# Reading an antibody interface on a phage VRR-NUC domain protein

The target is a VRR-NUC domain containing protein from an uncultured Caudovirales phage.

Target sequence: MNVKTFKKTYKKSVPKPKNAPESEANQQEIVIKYLRLAYPHALYCASAGGMRTSYLQAIKMKRTGYVKGFPDLFIYEPNQDYHGLAIEMKKEKKGVASPEQKSWQEQLRNRGYASYICKGSEEAIKVIDEYFNS

The binder is an antibody Fv with a heavy chain (HC) and a light chain (LC), each numbered sequentially from its first residue.

Starting binder, the first parent sequence: VH: QVKLVESGGGVVQPGRSLRLSCEASGFRVLLHDIHWVRQAPGKGLEWVAVISEINGDTYYADSVKGRFTISRDNSKNTVFMQMDSLRAEDTAVYYCHRALESRVITKYYWGQGTLVTVSS VL: DIQMTQSPSTLSASVGDRVTITCRASQFIGNSLAWYQQKPGKAPKLLIYKASNLHSGVPSRFSGSGSETHFTLTISSLQPDDVATYYCQERYSYPWTFGQGTKVEIK

Computed backbone of the complex, before any changes:
Amino acid sequence: MNVKTFKKTYKKSVPKPKNAPESEANQQEIVIKYLRLAYPHALYCASAGGMRTSYLQAIKMKRTGYVKGFPDLFIYEPNQDYHGLAIEMKKEKKGVASPEQKSWQEQLRNRGYASYICKGSEEAIKVIDEYFNS
Amino acid sequence: QVKLVESGGGVVQPGRSLRLSCEASGFRVLLHDIHWVRQAPGKGLEWVAVISEINGDTYYADSVKGRFTISRDNSKNTVFMQMDSLRAEDTAVYYCHRALESRVITKYYWGQGTLVTVSS
Amino acid sequence: DIQMTQSPSTLSASVGDRVTITCRASQFIGNSLAWYQQKPGKAPKLLIYKASNLHSGVPSRFSGSGSETHFTLTISSLQPDDVATYYCQERYSYPWTFGQGTKVEIK
């Protein structure tokens, strides 16, 4: 499948609840499918920090170095202005960054990383395309 | 390498409209806050407006609210400012401005400016 | 809105003199202050960002100091090329505001 076909059809490839905005997880899946198709050599990793965990597992994550608010997706590819790109995924219409997420954005930008809060897959895909076209 | 080029200035009568353009090269306007700053002849600098990265939220100085509208066309890599109901006090050189600063990089860019003269 | 008060409005000095320009903010702005040099017919040129950081390519005779509400730009030894108008700008909150400018002249 090419990029043009993907952009025409990607909303059809993800099941949609009746009359509801897509979840952050569903939006992120679309973004990852796009990233693999359009930028197959890009180095990236998603964070597991937003997943539901038991109390004990959350303690283990913190002890092993997870810091609250770390971005959902990090693309380790530099462009002209930045060392890499962090994306925080939010619900298409009503997502609001937490104080921890805003702090991460500020600290990343101060260290030369691009960091954006994206409401839905369409906005995230646009940001990724613009980032690689810089 | 990075350039901002303003255009669309000219001489107009009070009450008329003008549209300014700021064409960017060497970076993508979607990913940055882009500002307009003006300077009346022989006067100081005055911030006018901004369009925010990504979401395109806009903010305006009180002196231009309701009369000026900033917008962005990503396909042209260009920011516009529609100036309606122009007044003599709007006579100025209009600059387009982008800045990026962090511990590791500082990039401040200004265009050359475009002159708007509002006069009978 | 934040009001930026710059002094003096005009300053005459001899080549080699130490020159100090001050800028006061009506509210706390931390270190979110820039200093610009502007020559007639040109866009402003950044000298100092975040109150005290010298921009790349700016001569070392320029320095900035201060924080919170009181800021200074210093030219340690005035040169003929430094004849210009200087502006401070807060970059803390919208609307961004500038000082009214300081015109520096050689006696």
């Amino acid at each position: 499948m090419n990029v043009k076909t993907f952009k025409k059809t990607y909303k059809k490839s993800v099941p949609k609840p009746k009359n509801a905005p897509e979840s952050e997880a569903n939006q992120q899946e679309i973004v990852i499918k796009y990233l693999r198709l359009a930028y197959p050599h890009a180095l990236y990793c998603a964070s597991a920090g937003g997943m539901r965990t038991s109390y004990l597992q959350a303690i283990k994550m913190k002890r092993t170095g997870y810091v609250k608010g770390f971005p959902d997706l990090f693309i380790y590819e530099p462009n002209q202005d930045y060392h890499g790109l962090a994306i925080e995924m939010k619900k298409e219409k009503k997502g609001v960054a937490s104080p921890e997420q805003k702090s991460w954005q500020e600290q990343l930008r101060n260290r030369g990383y691009a960091s954006y809060i994206c409401k839905g897959s369409e906005e995230a895909i646009k940001v990724i395309d613009e980032y690689f076209n810089s | 390498q990075v350039k901002l080029v303003e255009s669309g200035g000219g001489v107009v009568q009070p009450g008329r409209s003008l549209r300014l353009s700021c064409e960017a090269s060497g970076f993508r306007v979607l990913l940055h806050d882009i500002h307009w700053v003006r300077q009346a002849p022989g006067k100081g600098l005055e911030w006018v407006a901004v369009i925010s990265e990504i979401n395109g939220d806009t903010y305006y100085a009180d002196s231009v609210k309701g009369r000026f509208t900033i917008s962005r066309d990503n396909s042209k890599n260009t920011v516009f400012m529609q100036m309606d109901s122009l007044r003599a006090e709007d006579t100025a050189v209009y600059y387009c401005h982008r800045a990026l600063e962090s511990r590791v990089i500082t990039k401040y860019y200004w265009g050359q400016g475009t002159l708007v003269t509002v006069s009978s | 809105d934040i009001q930026m008060t710059q002094s003096p409005s005009t300053l005459s000095a001899s080549v080699g003199d130490r020159v100090t320009i001050t800028c006061r903010a009506s509210q706390f702005i931390g270190n979110s202050l820039a200093w610009y040099q502007q020559k007639p017919g040109k866009a402003p040129k950044l000298l100092i960002y975040k109150a005290s950081n010298l921009h790349s390519g700016v001569p070392s005779r320029f320095s900035g100091s201060g924080s919170e509400t009181h800021f200074t730009l210093t030219i340690s030894s005035l040169q003929p090329d430094d004849v210009a108008t200087y502006y401070c700008q807060e970059r803390y909150s919208y609307p961004w505001t500038f000082g009214q400018g300081t015109k520096v002249e050689i006696k």

Every structure and binding outcome described here is the output of a structure prediction model, not a laboratory measurement.

## 1. E53K in HC

How does E53K alter the way the binder recognises the target? HC E53 sits in CDR-H2, where it forms a salt bridge with target R109 and packs against target Y116. The mutation replaces an acidic side chain with a basic one.

Result: Recognition is predicted to worsen by a large margin, so the parent sequence stays. The model finds no reliable placement for K53, so its contacts cannot be read. A likely reason is charge: lysine would face target R109 with a like charge instead of an opposite one.

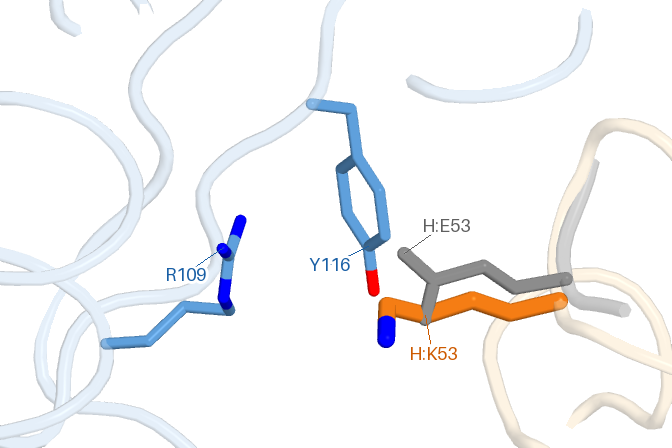
HC E53K, with the old side chain in gray, the new one in orange and target residues R109 and Y116 in blue. These views use one predicted model apiece and draw its polar contacts as dashes; a bond that most other predictions lack is treated as absent in the text.

## 2. I54V in HC

Evaluate how I54V affects this binder compared with the parent sequence. HC I54, also in CDR-H2, packs on target Y116 in a strand and on target E123 and V127 in a helix. Valine is slightly smaller and equally nonpolar.

Result: The variant probably outperforms its parent, by a plain margin, and becomes the new parent sequence. V54 packs on the same three target residues. The contacts therefore don't explain the gain; they show only that the smaller side chain still suits this greasy spot.

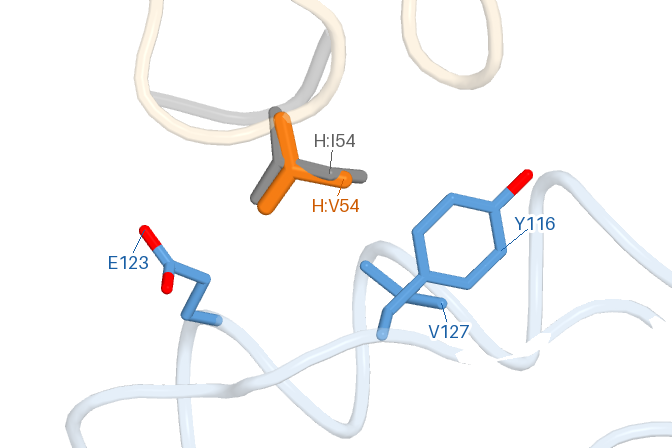
HC I54V beside target residues Y116, E123 and V127.

## 3. E53Y in HC

Is this binder a worse binder after E53Y than the parent sequence is? HC E53 still pairs with target R109 and packs on target Y116. Tyrosine brings a large aromatic ring but no negative charge.

Result: Yes, it is predicted to bind worse, though not drastically, and the parent is kept. Y53 packs on target R109 and Y116, and its side chain hydrogen-bonds to the backbone of target S115. Nearby, the backbone hydrogen bond of HC L31 moves from target Y116 to target Y82. The new contacts probably don't repay the lost salt bridge.

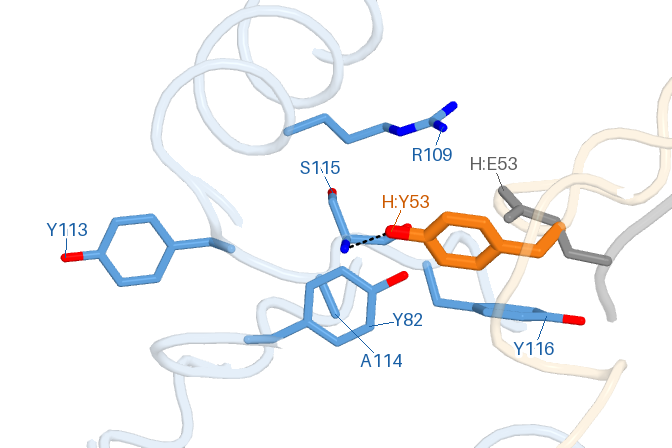
HC E53Y near target residues R109, S115 and Y116.

## 4. L31F in HC

What does L31F do to affinity for the target? HC L31 lies in CDR-H1. Its backbone hydrogen-bonds to target Y116, while its side chain packs on target Y116, V127, E130 and Y131.

Result: The mutation is predicted to lower it greatly, and the parent sequence stands. F31 keeps its packing on target V127, E130 and Y131 but loses Y116, touching Y82 and A114 instead. Its backbone hydrogen bond also switches to Y82. Phenylalanine is probably too bulky to take leucine's place without disturbing the loop.

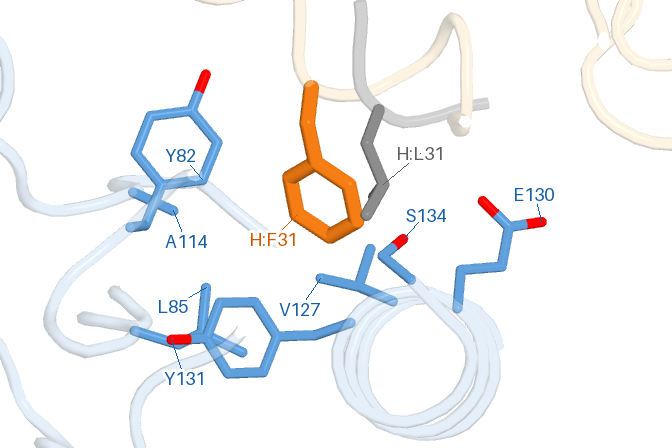
HC L31F among target residues Y82, A114, V127, E130 and Y131.

## 5. R28S + L31I + S102G + R103S in HC

How do these four mutations together alter the way the binder recognises the target? In CDR-H1, HC R28 forms a salt bridge with target E130 and also packs on N133, while L31 fills the spot described above. In CDR-H3, S102 packs on target N110, and R103 packs on the same residue, makes two backbone hydrogen bonds to it and lies close to the like-charged target R111.

Result: Recognition is predicted to worsen severely, and the parent remains. None of the four new residues has a dependable modelled position. Losing the charge of R28 may contribute, but the variant can't separate the four effects.

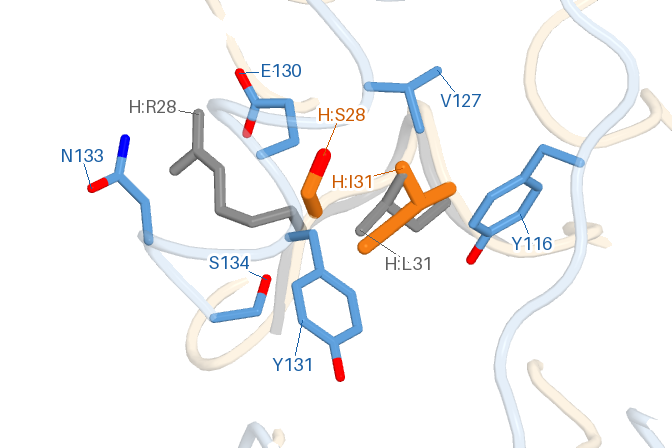
HC L31I and R28S, with target residues Y116, V127, E130, Y131 and N133.

## 6. G30S in LC

Evaluate how G30S affects this binder compared with the parent sequence. LC G30 is in CDR-L1 and has no lasting contact with the target. Serine adds a small polar side chain.

Result: The variant probably matches its parent, which is retained. S30 also makes no lasting contact. A hydrogen bond from LC K50 to target N110 disappears, with no clear predicted cost. The likely reason for the flat result is simply that this position lies away from the interface.

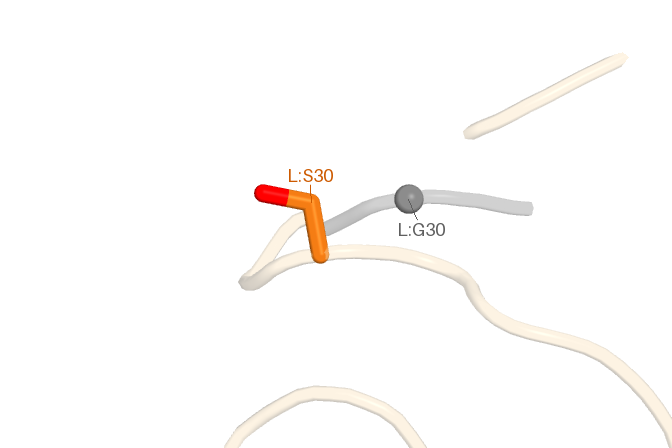
LC G30S, where no target residue is close enough to be drawn.

## 7. R28K in HC

Is this binder a worse binder after R28K than the parent sequence is? HC R28 packs on target E130 and N133 and forms a salt bridge with E130. Lysine keeps the positive charge on a different side chain.

Result: No, it is predicted to bind about the same, and the parent sequence is unchanged. K28 still packs on both target residues, although the salt bridge is no longer seen. A positive charge near acidic E130 may be enough here, without a close ion pair.

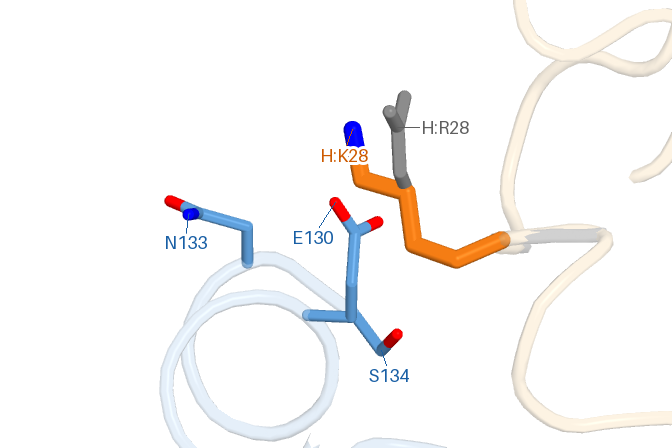
HC R28K beside target residues E130 and N133.

## 8. R103H in HC

What does R103H do to affinity for the target? HC R103, in CDR-H3, packs on target N110 and holds it with two hydrogen bonds from its own backbone, one of them to the target's backbone. It also lies near target R111, which carries the same charge.

Result: The mutation is predicted to lower it greatly, so the parent stays. H103 keeps the packing and the backbone-to-backbone hydrogen bond but loses the other one. That loss may matter, yet it looks too small to account fully for so large a drop.

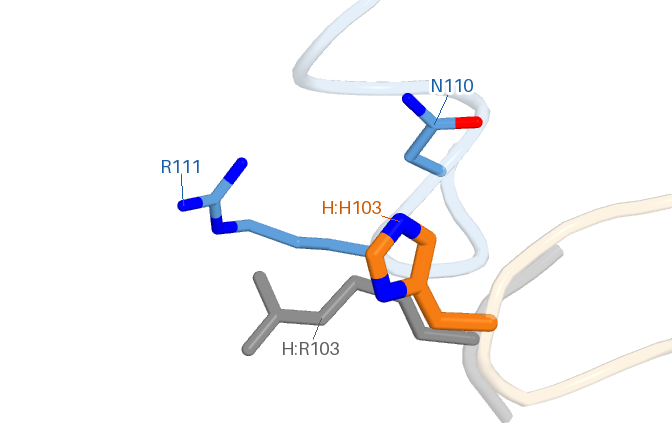
HC R103H with target residues N110 and R111.

## 9. L30P in HC

How does L30P alter the way the binder recognises the target? HC L30, in CDR-H1, packs on target K126, V127 and E130 along one helix. Proline is also nonpolar, but its ring restrains the backbone.

Result: Recognition is predicted to worsen by a large margin, and the parent is kept. The model can't place P30 with confidence. Since proline is nonpolar too, the problem is more likely its rigidity, which may upset the shape of CDR-H1.

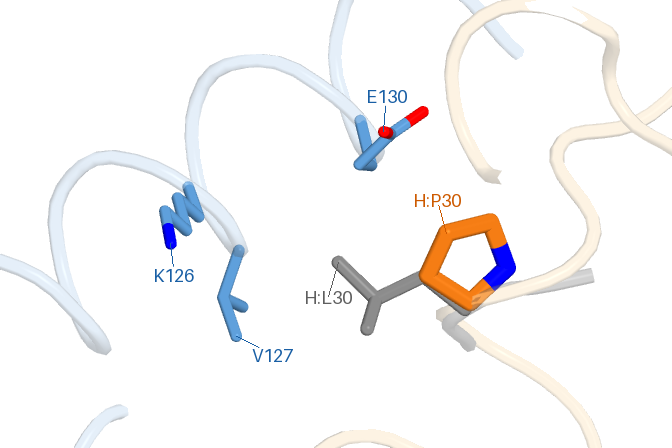
HC L30P facing target residues K126, V127 and E130.

## 10. E53D in HC

Evaluate how E53D affects this binder compared with the parent sequence. HC E53 has its salt bridge with target R109 and its packing on target Y116. Aspartate carries the same charge on a shorter side chain.

Result: The variant probably outperforms its parent, by a plain margin, and is carried forward as the new parent sequence. D53 keeps both contacts, while the hydrogen bond from LC K50 to target N110 is lost. Nothing in the contacts explains the gain, though they do show that the shorter acid still reaches R109.

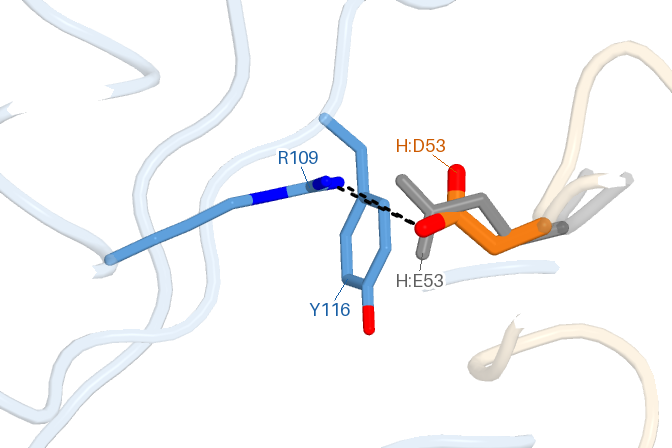
HC E53D beside target residues R109 and Y116.

## 11. L31M in HC

Is this binder a worse binder after L31M than the parent sequence is? HC L31 hydrogen-bonds through its backbone to target Y116 and packs on Y116, V127, E130 and Y131. Methionine is similar in size and nonpolar, but more flexible.

Result: Yes, it is predicted to bind far worse, and the parent holds. The whole pose shifts. M31 loses its packing on target V127, and its backbone hydrogen bond moves to target Y82. Flexibility may make methionine a poorer filler for this spot.

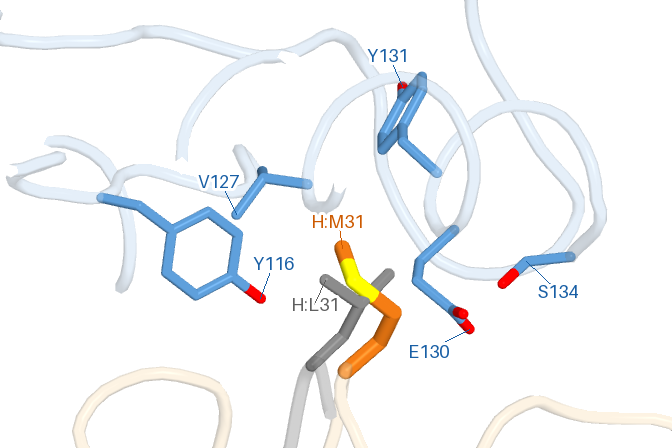
HC L31M among target residues Y116, V127, E130 and Y131.

## 12. G26H + D53E + L100W + V104Y in HC

What do these four mutations together do to affinity for the target? HC G26 makes a backbone hydrogen bond to target Q80, and D53 pairs with target R109. In CDR-H3, L100 packs on target D81 and Y82, while V104 makes only light contact around target H83 and N110 to G112.

Result: They are predicted to lower it greatly, so the parent stays. H26 and E53 keep the earlier contacts. W100 packs on target Y82 and R109 but leaves D81, and Y104 packs on R111. Elsewhere, HC R103 stops packing on N110 and HC K107 loses a hydrogen bond to the backbone of Q80. Added bulk in CDR-H3 may disturb its neighbours, but no single mutation can be blamed.

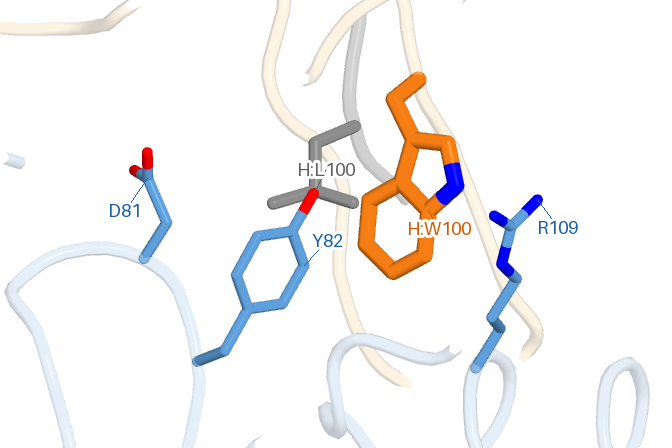
HC L100W near target residues D81, Y82 and R109.

## 13. G26S + L31P + D53T + R103S in HC

How do these four mutations together alter the way the binder recognises the target? They replace the residue bonded to target Q80, the leucine packed around target Y116 and V127, the acid paired with target R109, and the arginine held against target N110.

Result: Recognition is predicted to worsen severely, and the parent remains. No new residue is placed with confidence. Threonine can't supply the charge that pairs with R109, which may be part of the cause, but the effects can't be divided.

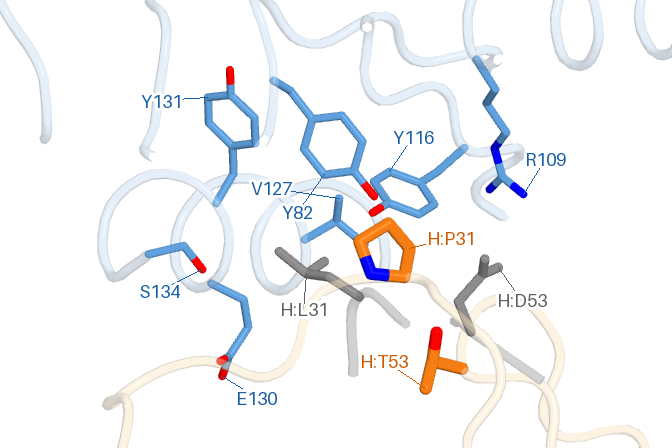
HC L31P and D53T, with the variant laid onto the earlier design's pose, near target residues R109, Y116, V127 and E130.

## 14. L30F + R98K + L100S + S102R in HC

Evaluate how these four mutations together affect this binder compared with the parent sequence. HC L30 packs on the target helix at K126, V127 and E130. In CDR-H3, R98 forms a salt bridge with target D81, L100 packs on D81 and Y82, and S102 packs on N110.

Result: The variant probably underperforms its parent by a wide margin, and the parent is kept. The modelled positions are too uncertain to read. R102 would add positive charge near target R109 and R111, a plausible but unisolated cause.

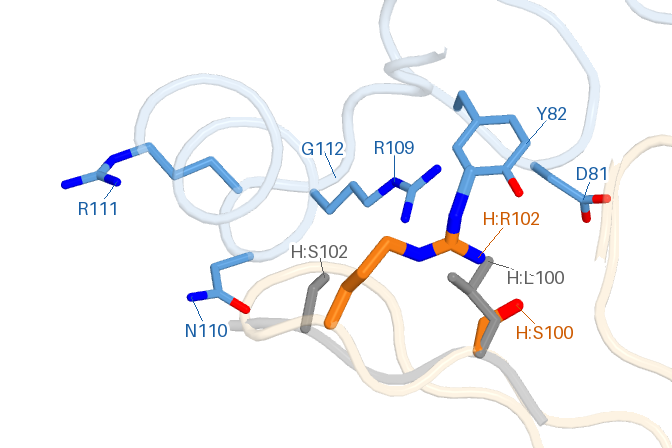
HC S102R and L100S with target residues D81, Y82, N110 and R111.

## 15. L31Y + D53L + S102D in HC + K50L in LC

Is this binder a worse binder after these four mutations than the parent sequence is? They alter HC L31, the acid facing target R109, the serine on target N110, and LC K50 in CDR-L2, which has only a light touch on N110.

Result: Yes, it is predicted to bind far worse, and the parent sequence stands. None of the new side chains has a trustworthy position. Leucine at HC 53 leaves R109 without its charged partner, a possible contributor among four changes.

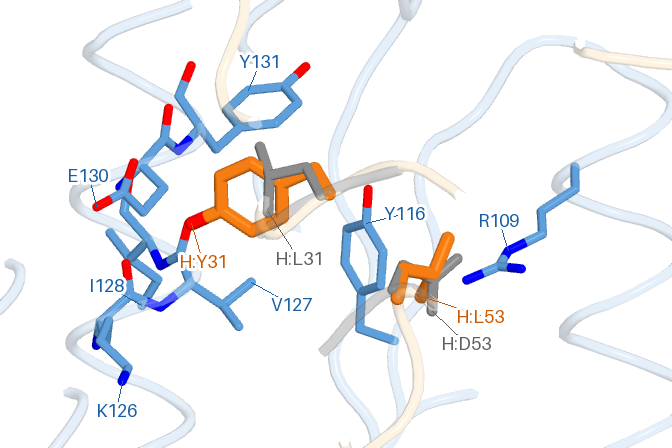
HC L31Y and D53L, with the variant laid onto the earlier design's pose, near target residues R109, Y116, V127 and Y131.

## 16. L30K + R98S + S102R + I105V in HC

What do these four mutations together do to affinity for the target? HC L30 packs on target K126, V127 and E130, R98 pairs with target D81, S102 packs on N110, and I105 makes slight contact with D81 and Y82.

Result: They are predicted to lower it greatly, and the parent is retained. Again the model offers no firm placement for the new residues. Serine at HC 98 can't form the salt bridge with D81, which may matter, but the variant doesn't test it alone.

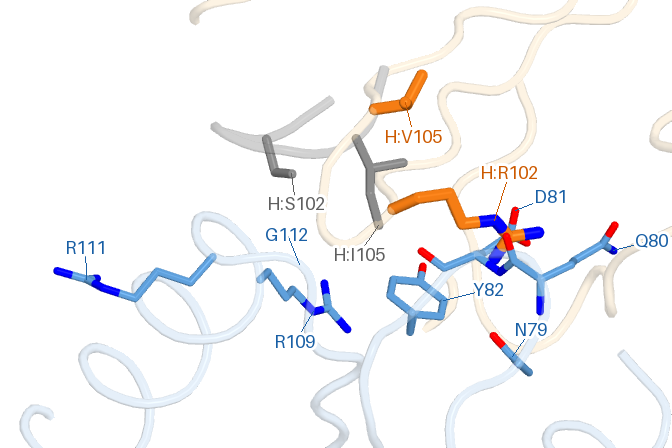
HC S102R and I105V, with the variant laid onto the earlier design's pose, near target residues D81, Y82, R109 and R111.

## 17. D33Y + L100Y + V104D + T106V in HC

How do these four mutations together alter the way the binder recognises the target? HC D33, in CDR-H1, and T106, in CDR-H3, have no lasting target contact. L100 packs on target D81 and Y82, and V104 only grazes H83 and its surroundings.

Result: Recognition is predicted to improve by a plain margin, and this variant becomes the parent sequence. Y100 packs on target Y82 and R109, and its side chain hydrogen-bonds to the backbone of R109 and G112. D104 hydrogen-bonds to H83. Y33 touches R109 only lightly, and V106 touches nothing. The new polar contacts in CDR-H3 are the likeliest reason, though the four mutations weren't separated.

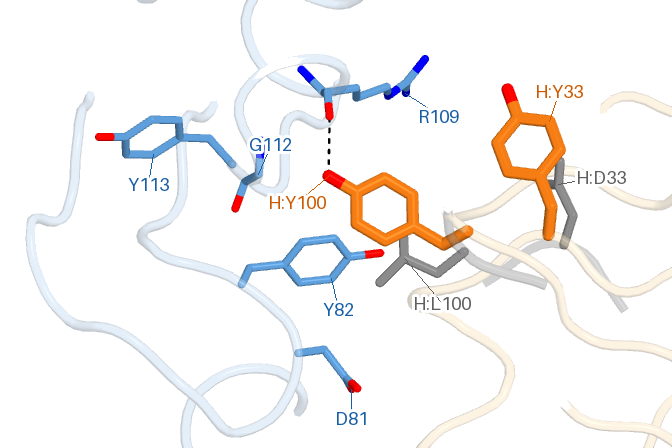
HC L100Y and D33Y near target residues D81, Y82, R109 and G112.

## The final design

The last variant is the overall best, and it is predicted to bind far better than the starting design. It carries D33Y, E53D, I54V, L100Y, V104D and T106V in HC, with LC unchanged.

Final sequence: VH: QVKLVESGGGVVQPGRSLRLSCEASGFRVLLHYIHWVRQAPGKGLEWVAVISDVNGDTYYADSVKGRFTISRDNSKNTVFMQMDSLRAEDTAVYYCHRAYESRDIVKYYWGQGTLVTVSS VL: DIQMTQSPSTLSASVGDRVTITCRASQFIGNSLAWYQQKPGKAPKLLIYKASNLHSGVPSRFSGSGSETHFTLTISSLQPDDVATYYCQERYSYPWTFGQGTKVEIK

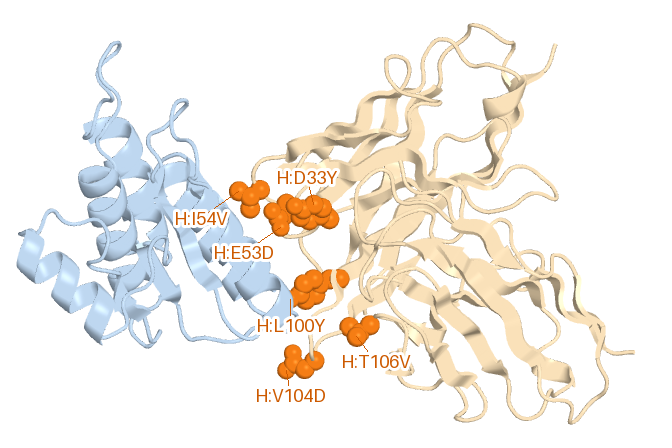
The whole final complex, target pale blue and binder pale orange, with the side chains that differ from the start as orange spheres.

## What this target wants from a binder

The predictions favor a heavy chain that does nearly all the work. HC 53 should be acidic to pair with target R109: aspartate fares better than glutamate, tyrosine worse, and lysine far worse. HC 54 suits a compact nonpolar side chain, with valine favored over isoleucine.

In CDR-H1, leucine at HC 31 is best left alone, since phenylalanine and methionine each cost a great deal and every combination replacing it also fails. Leucine at HC 30 should not become proline; phenylalanine and lysine there appear only in losing combinations. HC 28 accepts arginine or lysine near target E130.

In CDR-H3, arginine at HC 103 is worth keeping, since histidine alone is costly. Tyrosine at HC 100 and aspartate at HC 104 look promising for their hydrogen bonds, but they were tested only together. Keeping arginine at HC 98 opposite target D81 and the small serine at HC 102 is sensible but less certain, because their replacements were never tried singly.

The main things to avoid are positive charge facing target R109, and changes to the CDR-H1 leucines that grip the helix around V127.